A tryptophan on a long, largely hydrophobic helix is the landmark of this site on a TPM domain-containing protein from Leptospira. The binder is a 67-residue minibinder with three helices. All structures and outcomes here come from computational prediction, not from measurement.

Target sequence: MINQYTNKKATILRIWNHTLESVLSFFYFSQSKPKSYRFKKYFSTEDLEKIESAVSKSEILHKGEIKVILESGLSIFRIIEGLTTKQRAEELFSQKRIWDTEENTGILIYIQLIDRKIELLADRGIYKKIGQGKLDEICQRMEAGFREGHYIESILFAIEEFTLLLQKYFPSVEQNPNELSDKPEVI

Starting binder: MDELVREAIELRDKYREAEDDEDADDEIKKDLKEMLRLYGELSKRYGLDPDGESYEEFKELVEEAIN

Here is the predicted structure of the unmutated complex.
Amino acid sequence: MINQYTNKKATILRIWNHTLESVLSFFYFSQSKPKSYRFKKYFSTEDLEKIESAVSKSEILHKGEIKVILESGLSIFRIIEGLTTKQRAEELFSQKRIWDTEENTGILIYIQLIDRKIELLADRGIYKKIGQGKLDEICQRMEAGFREGHYIESILFAIEEFTLLLQKYFPSVEQNPNELSDKPEVI
Amino acid sequence: MDELVREAIELRDKYREAEDDEDADDEIKKDLKEMLRLYGELSKRYGLDPDGESYEEFKELVEEAIN
């Protein structure tokens, strides 16, 4: 019951931040690089390519799938509904078919850029092997890195940690990764 | 940068820094009313709220915060 949408000031600020990012995306669309503004503080185009490369290299080592989603503006209706970042990550896990692996070994690394929150979701197969404690540990390390401004490094750290875990429990026998895109999604 | 967008950023920062529940004074109420006005202008200019439903939701929230 108690959460960020029950505080009217916090809700108003959240709406404002998400509205401004929607406008700023439109504003920068009229320039040659419409998505670079949202990531000037956080990521370059090269950083996104590093994430894609890290996911690609990971997937040849194990049977799991790692998906990175970086999201900016949410609509006011979703915020007034009280949509939490965890609920949004769960929606994306379903919508992007991260559940669609043979041994339930999909992992979502979700970052809500405006709310500055990280959510790590692991499907049941890999979750049974690593548990919530490991997920929380990785998340805390990522949060510490984000506070220090080490954004790309924190994402690459998380990919490496999940790669080692997936390689340990679900090693690849053949190079045949699932259908999930290796590219980080920026929404 | 669009002047409307600059105004909106400045107002957000002002409102954030003035967040004190005990002192919902005239300045905070003025800022909230200005946020509602700017929300309407930004939504109209950038096509973010074509049927006006978002504005009405935000207005209701702002009015609750003022009272």

The tryptophan is target W16. Its helix runs from K8 and K9, past I12, L13, L20 and V23, to F27 and Y28, with target I76, F77 and I80 nearby. Mutations are always in the binder, and each trial is compared with the baseline, the best design so far.

Trial 1 introduces A8N, L38V, F58Y and L61V, which for this binder are predicted to hinder binding. In the baseline, binder A8 and L38 rest against target W16, while F58 and L61 in helix 3 cover target I12. The variant has no reliable pose, so its contacts are unknown. Shorter side chains and added polar groups may suit this greasy surface poorly.

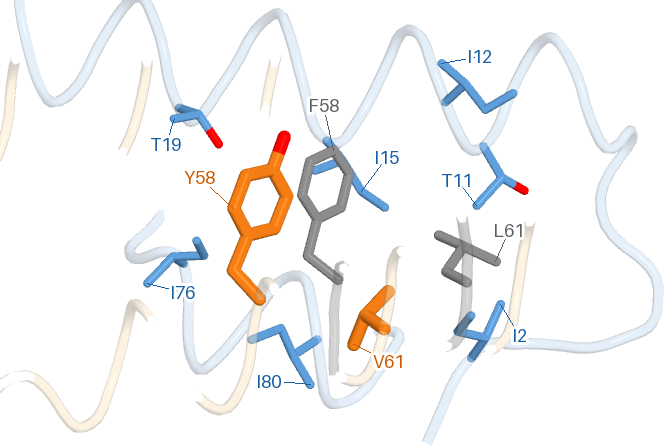
F58Y and L61V near target I12, I15 and I76, with old side chains gray, new ones orange and target residues blue. Only one of the repeated predictions is pictured each time, with dashes for its possible hydrogen bonds; the text counts only contacts that most of the models share.

Trial 2 combines R12K, M35I, Y39I and A65L, and our model suggests that they hinder recognition of the target. Binder R12, M35 and Y39 all contact target W16 in the baseline, R12 also hydrogen-bonds to target N17, and A65 meets target K8. The variant cannot be placed with confidence. Changing so much around the tryptophan at once may spoil the fit.

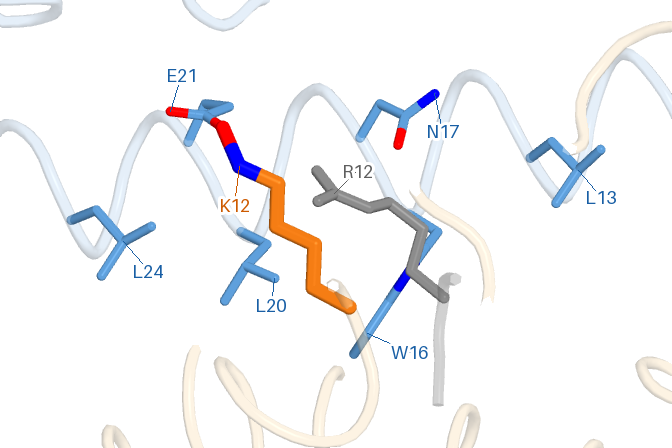
R12K beside target W16, N17 and L20.

With Y15Q and L48A present in trial 3, the binder's hold on the target is expected to loosen. Binder Y15, at the end of helix 1, lies against target K9, I12 and L13, whereas loop residue L48 only grazes target T19 and V23. No dependable pose emerges. Losing the aromatic ring is a plausible cause, though the two mutations are not separated.

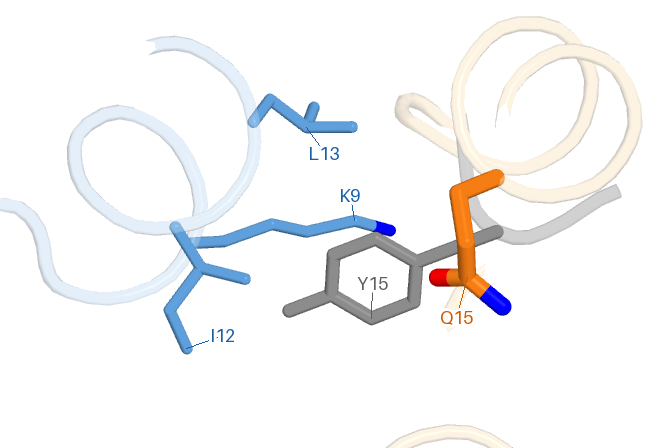
Y15Q near target K9, I12 and L13, with the variant laid onto the earlier design's pose.

On the matter of A8F, E19T and Y39W, in trial 4, predicted binding is about unchanged. Binder F8 touches target W16 and T19 but lacks the alanine's backbone hydrogen bond. W39 hydrogen-bonds to target T19 and leaves W16, and the new threonine gives up the glutamate's contact with target K9. Gains and losses seem to cancel, and the starting design remains the baseline.

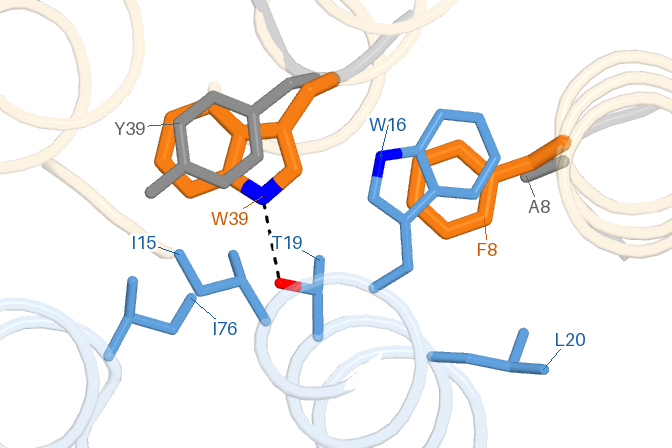
Y39W and A8F around target W16, T19 and I76.

Trial 5 makes D2R, A18P and Y46W, which, from what the model says, likely diminish binding. In the baseline, binder D2 brushes target F27, the backbone of A18 hydrogen-bonds to target K9, and Y46 in helix 2 covers target V23 and F26. The variant's placement is uncertain. Proline could distort the loop, or tryptophan could crowd its neighbors.

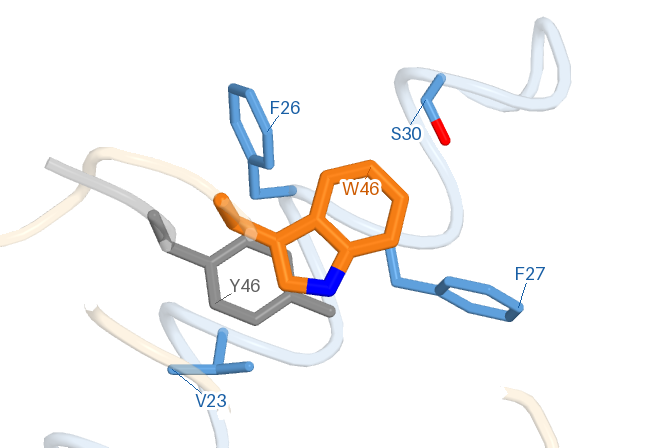
Y46W beside target V23, F26 and F27.

For the binder carrying D2E alone, in trial 6, the predicted association with the target is favored over the baseline. The aspartate, near the N-terminus, scarcely reaches target F27, while the glutamate settles against it. A backbone hydrogen bond also appears between binder R16 and target K9. With charge unchanged, the extra reach probably helps in this pose. D2E enters the baseline.

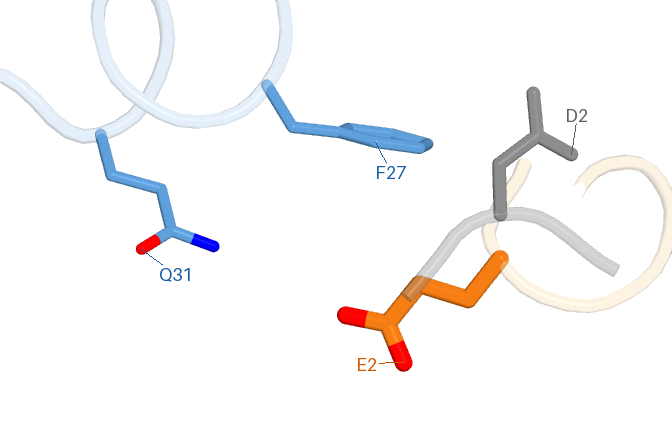
D2E near target F27 and Q31.

Trial 7 brings I9L, R16E and E57Y, which for this binder are computed to be roughly binding-neutral. Binder L9 gains contact with target L24, and Y57 trades the glutamate's contact with target F77 for I15 and I80. Loop residue E16 leaves target K9 and L13 to form salt bridges with K41 and R116. That charge pairing looks sensible, but binder R12 and Y15 lose hydrogen bonds, which may offset it. The set is not kept.

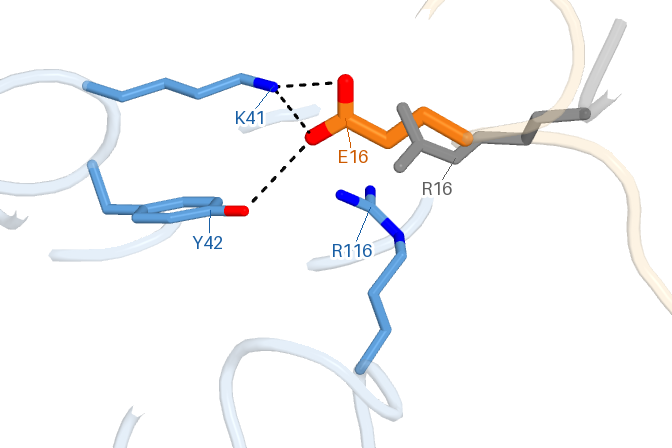
R16E with target K41, Y42 and R116, the old binder laid onto the new pose.

Our model suggests that I9Y, L32V, L38M and Y46R, in trial 8, severely hinder recognition of the target. In the baseline, binder I9 skims target L20, and in helix 2, L32 meets target I12, L38 meets W16, and Y46 meets V23 and F26. The variant yields no trustworthy pose. A charged arginine on that hydrophobic patch is one suspect among the four.

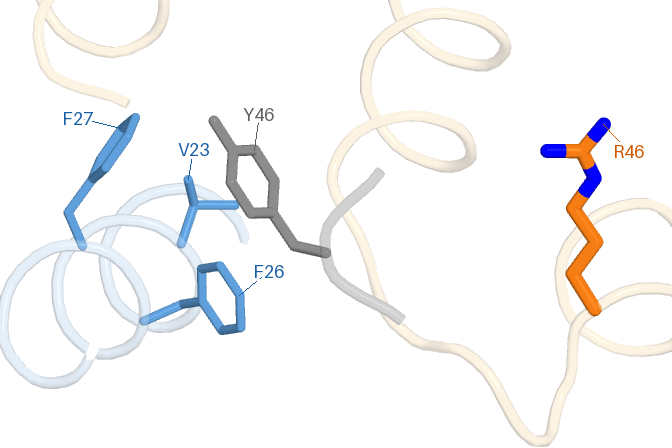
Y46R near target V23, F26 and F27, with the variant laid onto the earlier design's pose.

Provided A8S, D23P and A65V are present, as in trial 9, the binder's hold is predicted to tighten. Binder S8 lacks the alanine's backbone hydrogen bond but touches target L20 as well as W16. V65 extends the alanine's contact with target K8 to Y5 and I12, plausibly improving the hydrophobic fit of helix 3. Position 23 makes no lasting contact either way, though proline may stiffen its loop. All three are carried forward.

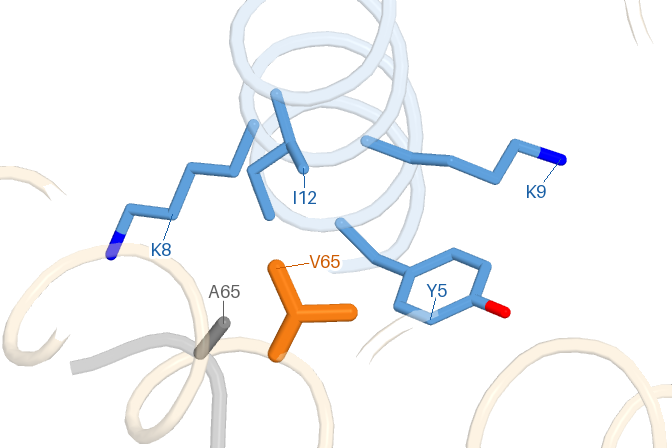
A65V among target Y5, K8, K9 and I12.

As for S8D, R16K and L48V in trial 10, modelled binding suffers badly. In the baseline, binder S8 sits on target W16 and L20, and L48 on target V23 and F26. Binder R16 hydrogen-bonds to the backbone of target I114, despite lying near the positive K41 and R116. With no credible pose, the cause is open, but burying an aspartate against tryptophan and leucine would likely be costly.

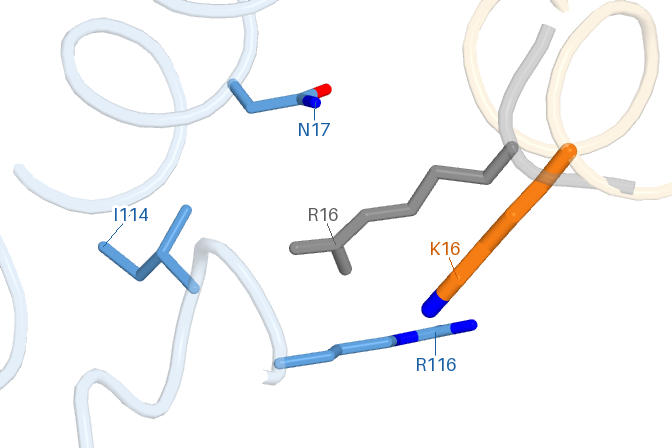
R16K near target N17, I114 and R116, with the variant laid onto the earlier design's pose.

Trial 11 tests V5L, R12A, A24V and I28M, and from what the model says they likely enhance binding. Binder L5 contacts target V23 where the valine met F27. A12 gives up the arginine's packing on target L20 but removes a positive charge near target K41. V24 now reaches target K9, and M28 firms up a faint contact into packing on K9 and L13. The binder's loop also gains backbone hydrogen bonds to target N7 and K9. Less repulsion and closer packing may both contribute, and all four join the baseline.

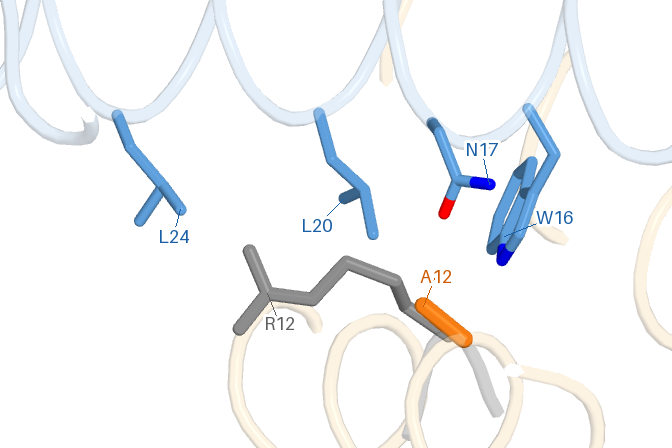
R12A beside target W16, N17, L20 and L24.

For the binder carrying Y15F, L38N and E64H, in trial 12, the computed association is strongly disfavored relative to the baseline. Before the change, binder Y15 contacts target L13, L38 contacts W16, and E64 forms a salt bridge with K8. The variant has no convincing pose. Asparagine is a polar replacement beside the tryptophan, and histidine lacks the negative charge that pairs with lysine, so either could hurt.

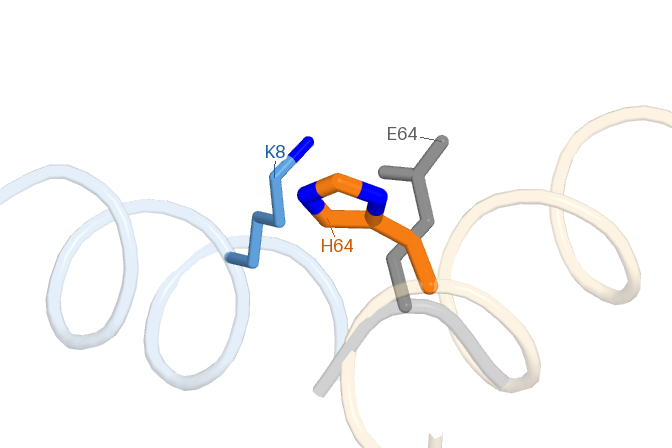
E64H next to target K8.

Trial 13 pairs E2D with E17D, which for this binder is predicted to help binding. Binder E2 no longer has a consistent contact in the baseline, and the restored aspartate lightly touches target Y28. The earlier advantage of glutamate therefore seems to depend on context. Loop position 17 forms a salt bridge with target R116 with either acid. These small differences do not clearly explain the gain. Both mutations are kept.

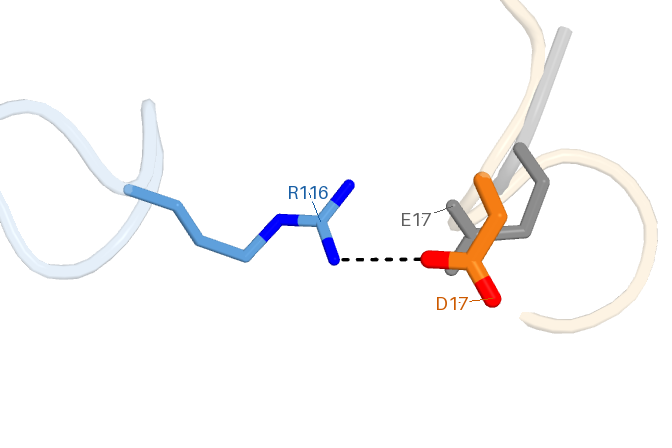
E17D next to target R116.

Our model suggests that Y15F alone, in trial 14, has little effect on recognition of the target. Either ring rests on target L13, so the hydroxyl appears dispensable, although some contacts elsewhere lapse, including binder D17's salt bridge. This points toward L38N, E64H or the combination as the problem in trial 12. The baseline keeps its tyrosine.

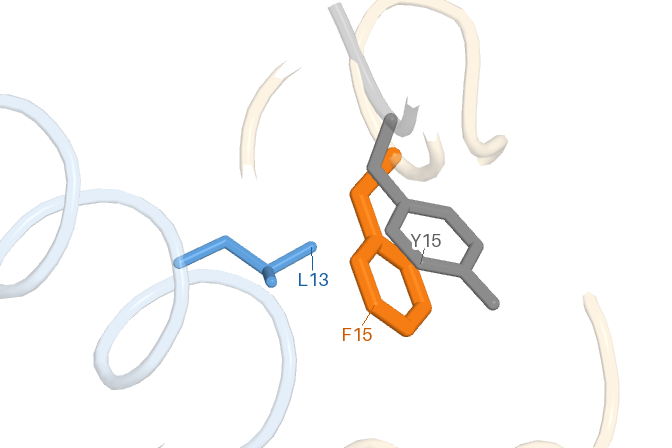
Y15F against target L13.

With S8G, E22F, E57D and F58L present in trial 15, the binder's hold is expected to loosen greatly. Binder G8 loses the serine's backbone hydrogen bond to target W16 and only skims W16 and L20. The others keep their partners: F22 with target K9, D57 with I80, and L58 with I12 and I15. Elsewhere, binder E19 and V24 let go of target K9. Thinner packing and glycine's tendency to destabilize helices may explain the drop.

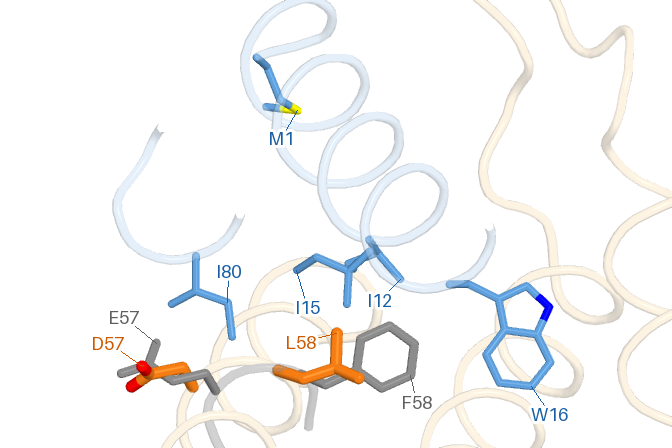
F58L and E57D near target I12, I15 and I80.

On the matter of A18V, R45K and S54T, in trial 16, predicted binding improves. Binder V18 brushes target K9 as well as L13, which the alanine already skimmed, and position 45 has no stable contact before or after. In helix 3, the serine meets only target F77, whereas T54 also reaches I76 and I80. Its added methyl group is a plausible contributor, though it is not tested alone. All three are kept.

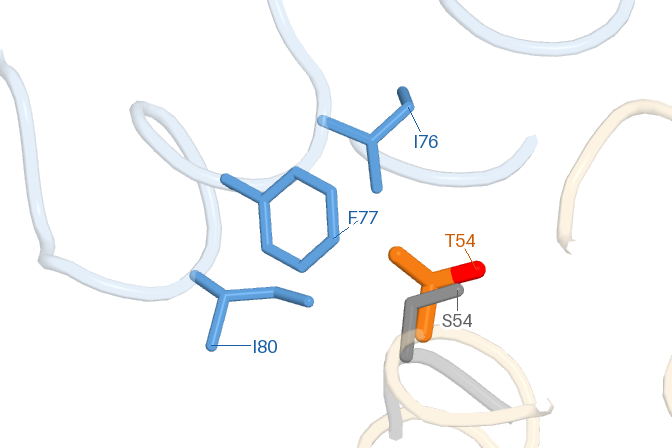
S54T against target I76, F77 and I80.

The best design overall is the one from trial 16, with a confidently modelled interface and predicted binding far better than the start. It carries V5L, A8S, R12A, E17D, A18V, D23P, A24V, I28M, R45K, S54T and A65V, with position 2 back to aspartate.

Final binder: MDELLRESIELADKYRDVEDDEPVDDEMKKDLKEMLRLYGELSKKYGLDPDGETYEEFKELVEEVIN

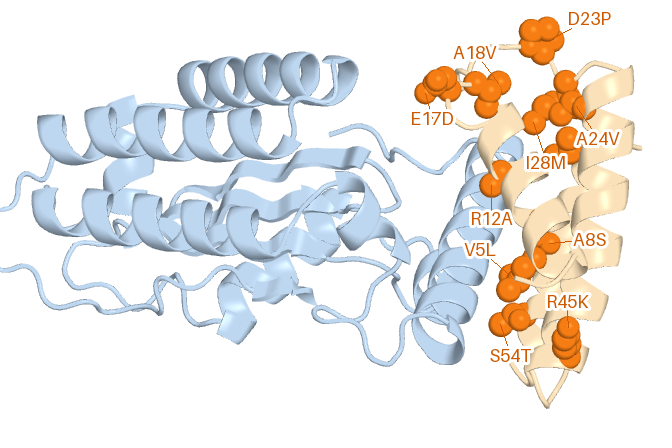
The whole final complex, with the target pale blue, the binder pale orange and side chains that differ from the start as orange spheres.

The predictions favor a binder that encloses target W16 with hydrophobic side chains at positions 35, 38, 39 and 42, plus a small serine at 8. Binder F58, L61, V62 and V65 cover target I12, while M28 and an aromatic ring at 15 cover target L13. Farther along, binder L5, Y46 and L48 meet target V23, and T54 fits the patch of target I76, F77 and I80. At the edges, the favored design pairs binder E64 with target K8 and D17 with target R116, offers loop backbone to target N7 and K9, and has no positive charge at 12.

The predictions argue for caution with aspartate, asparagine or glycine at binder position 8, smaller side chains at 48, and replacements for L38, Y46 or F58. Each was tried only alongside other mutations, so these warnings are inferences rather than isolated effects.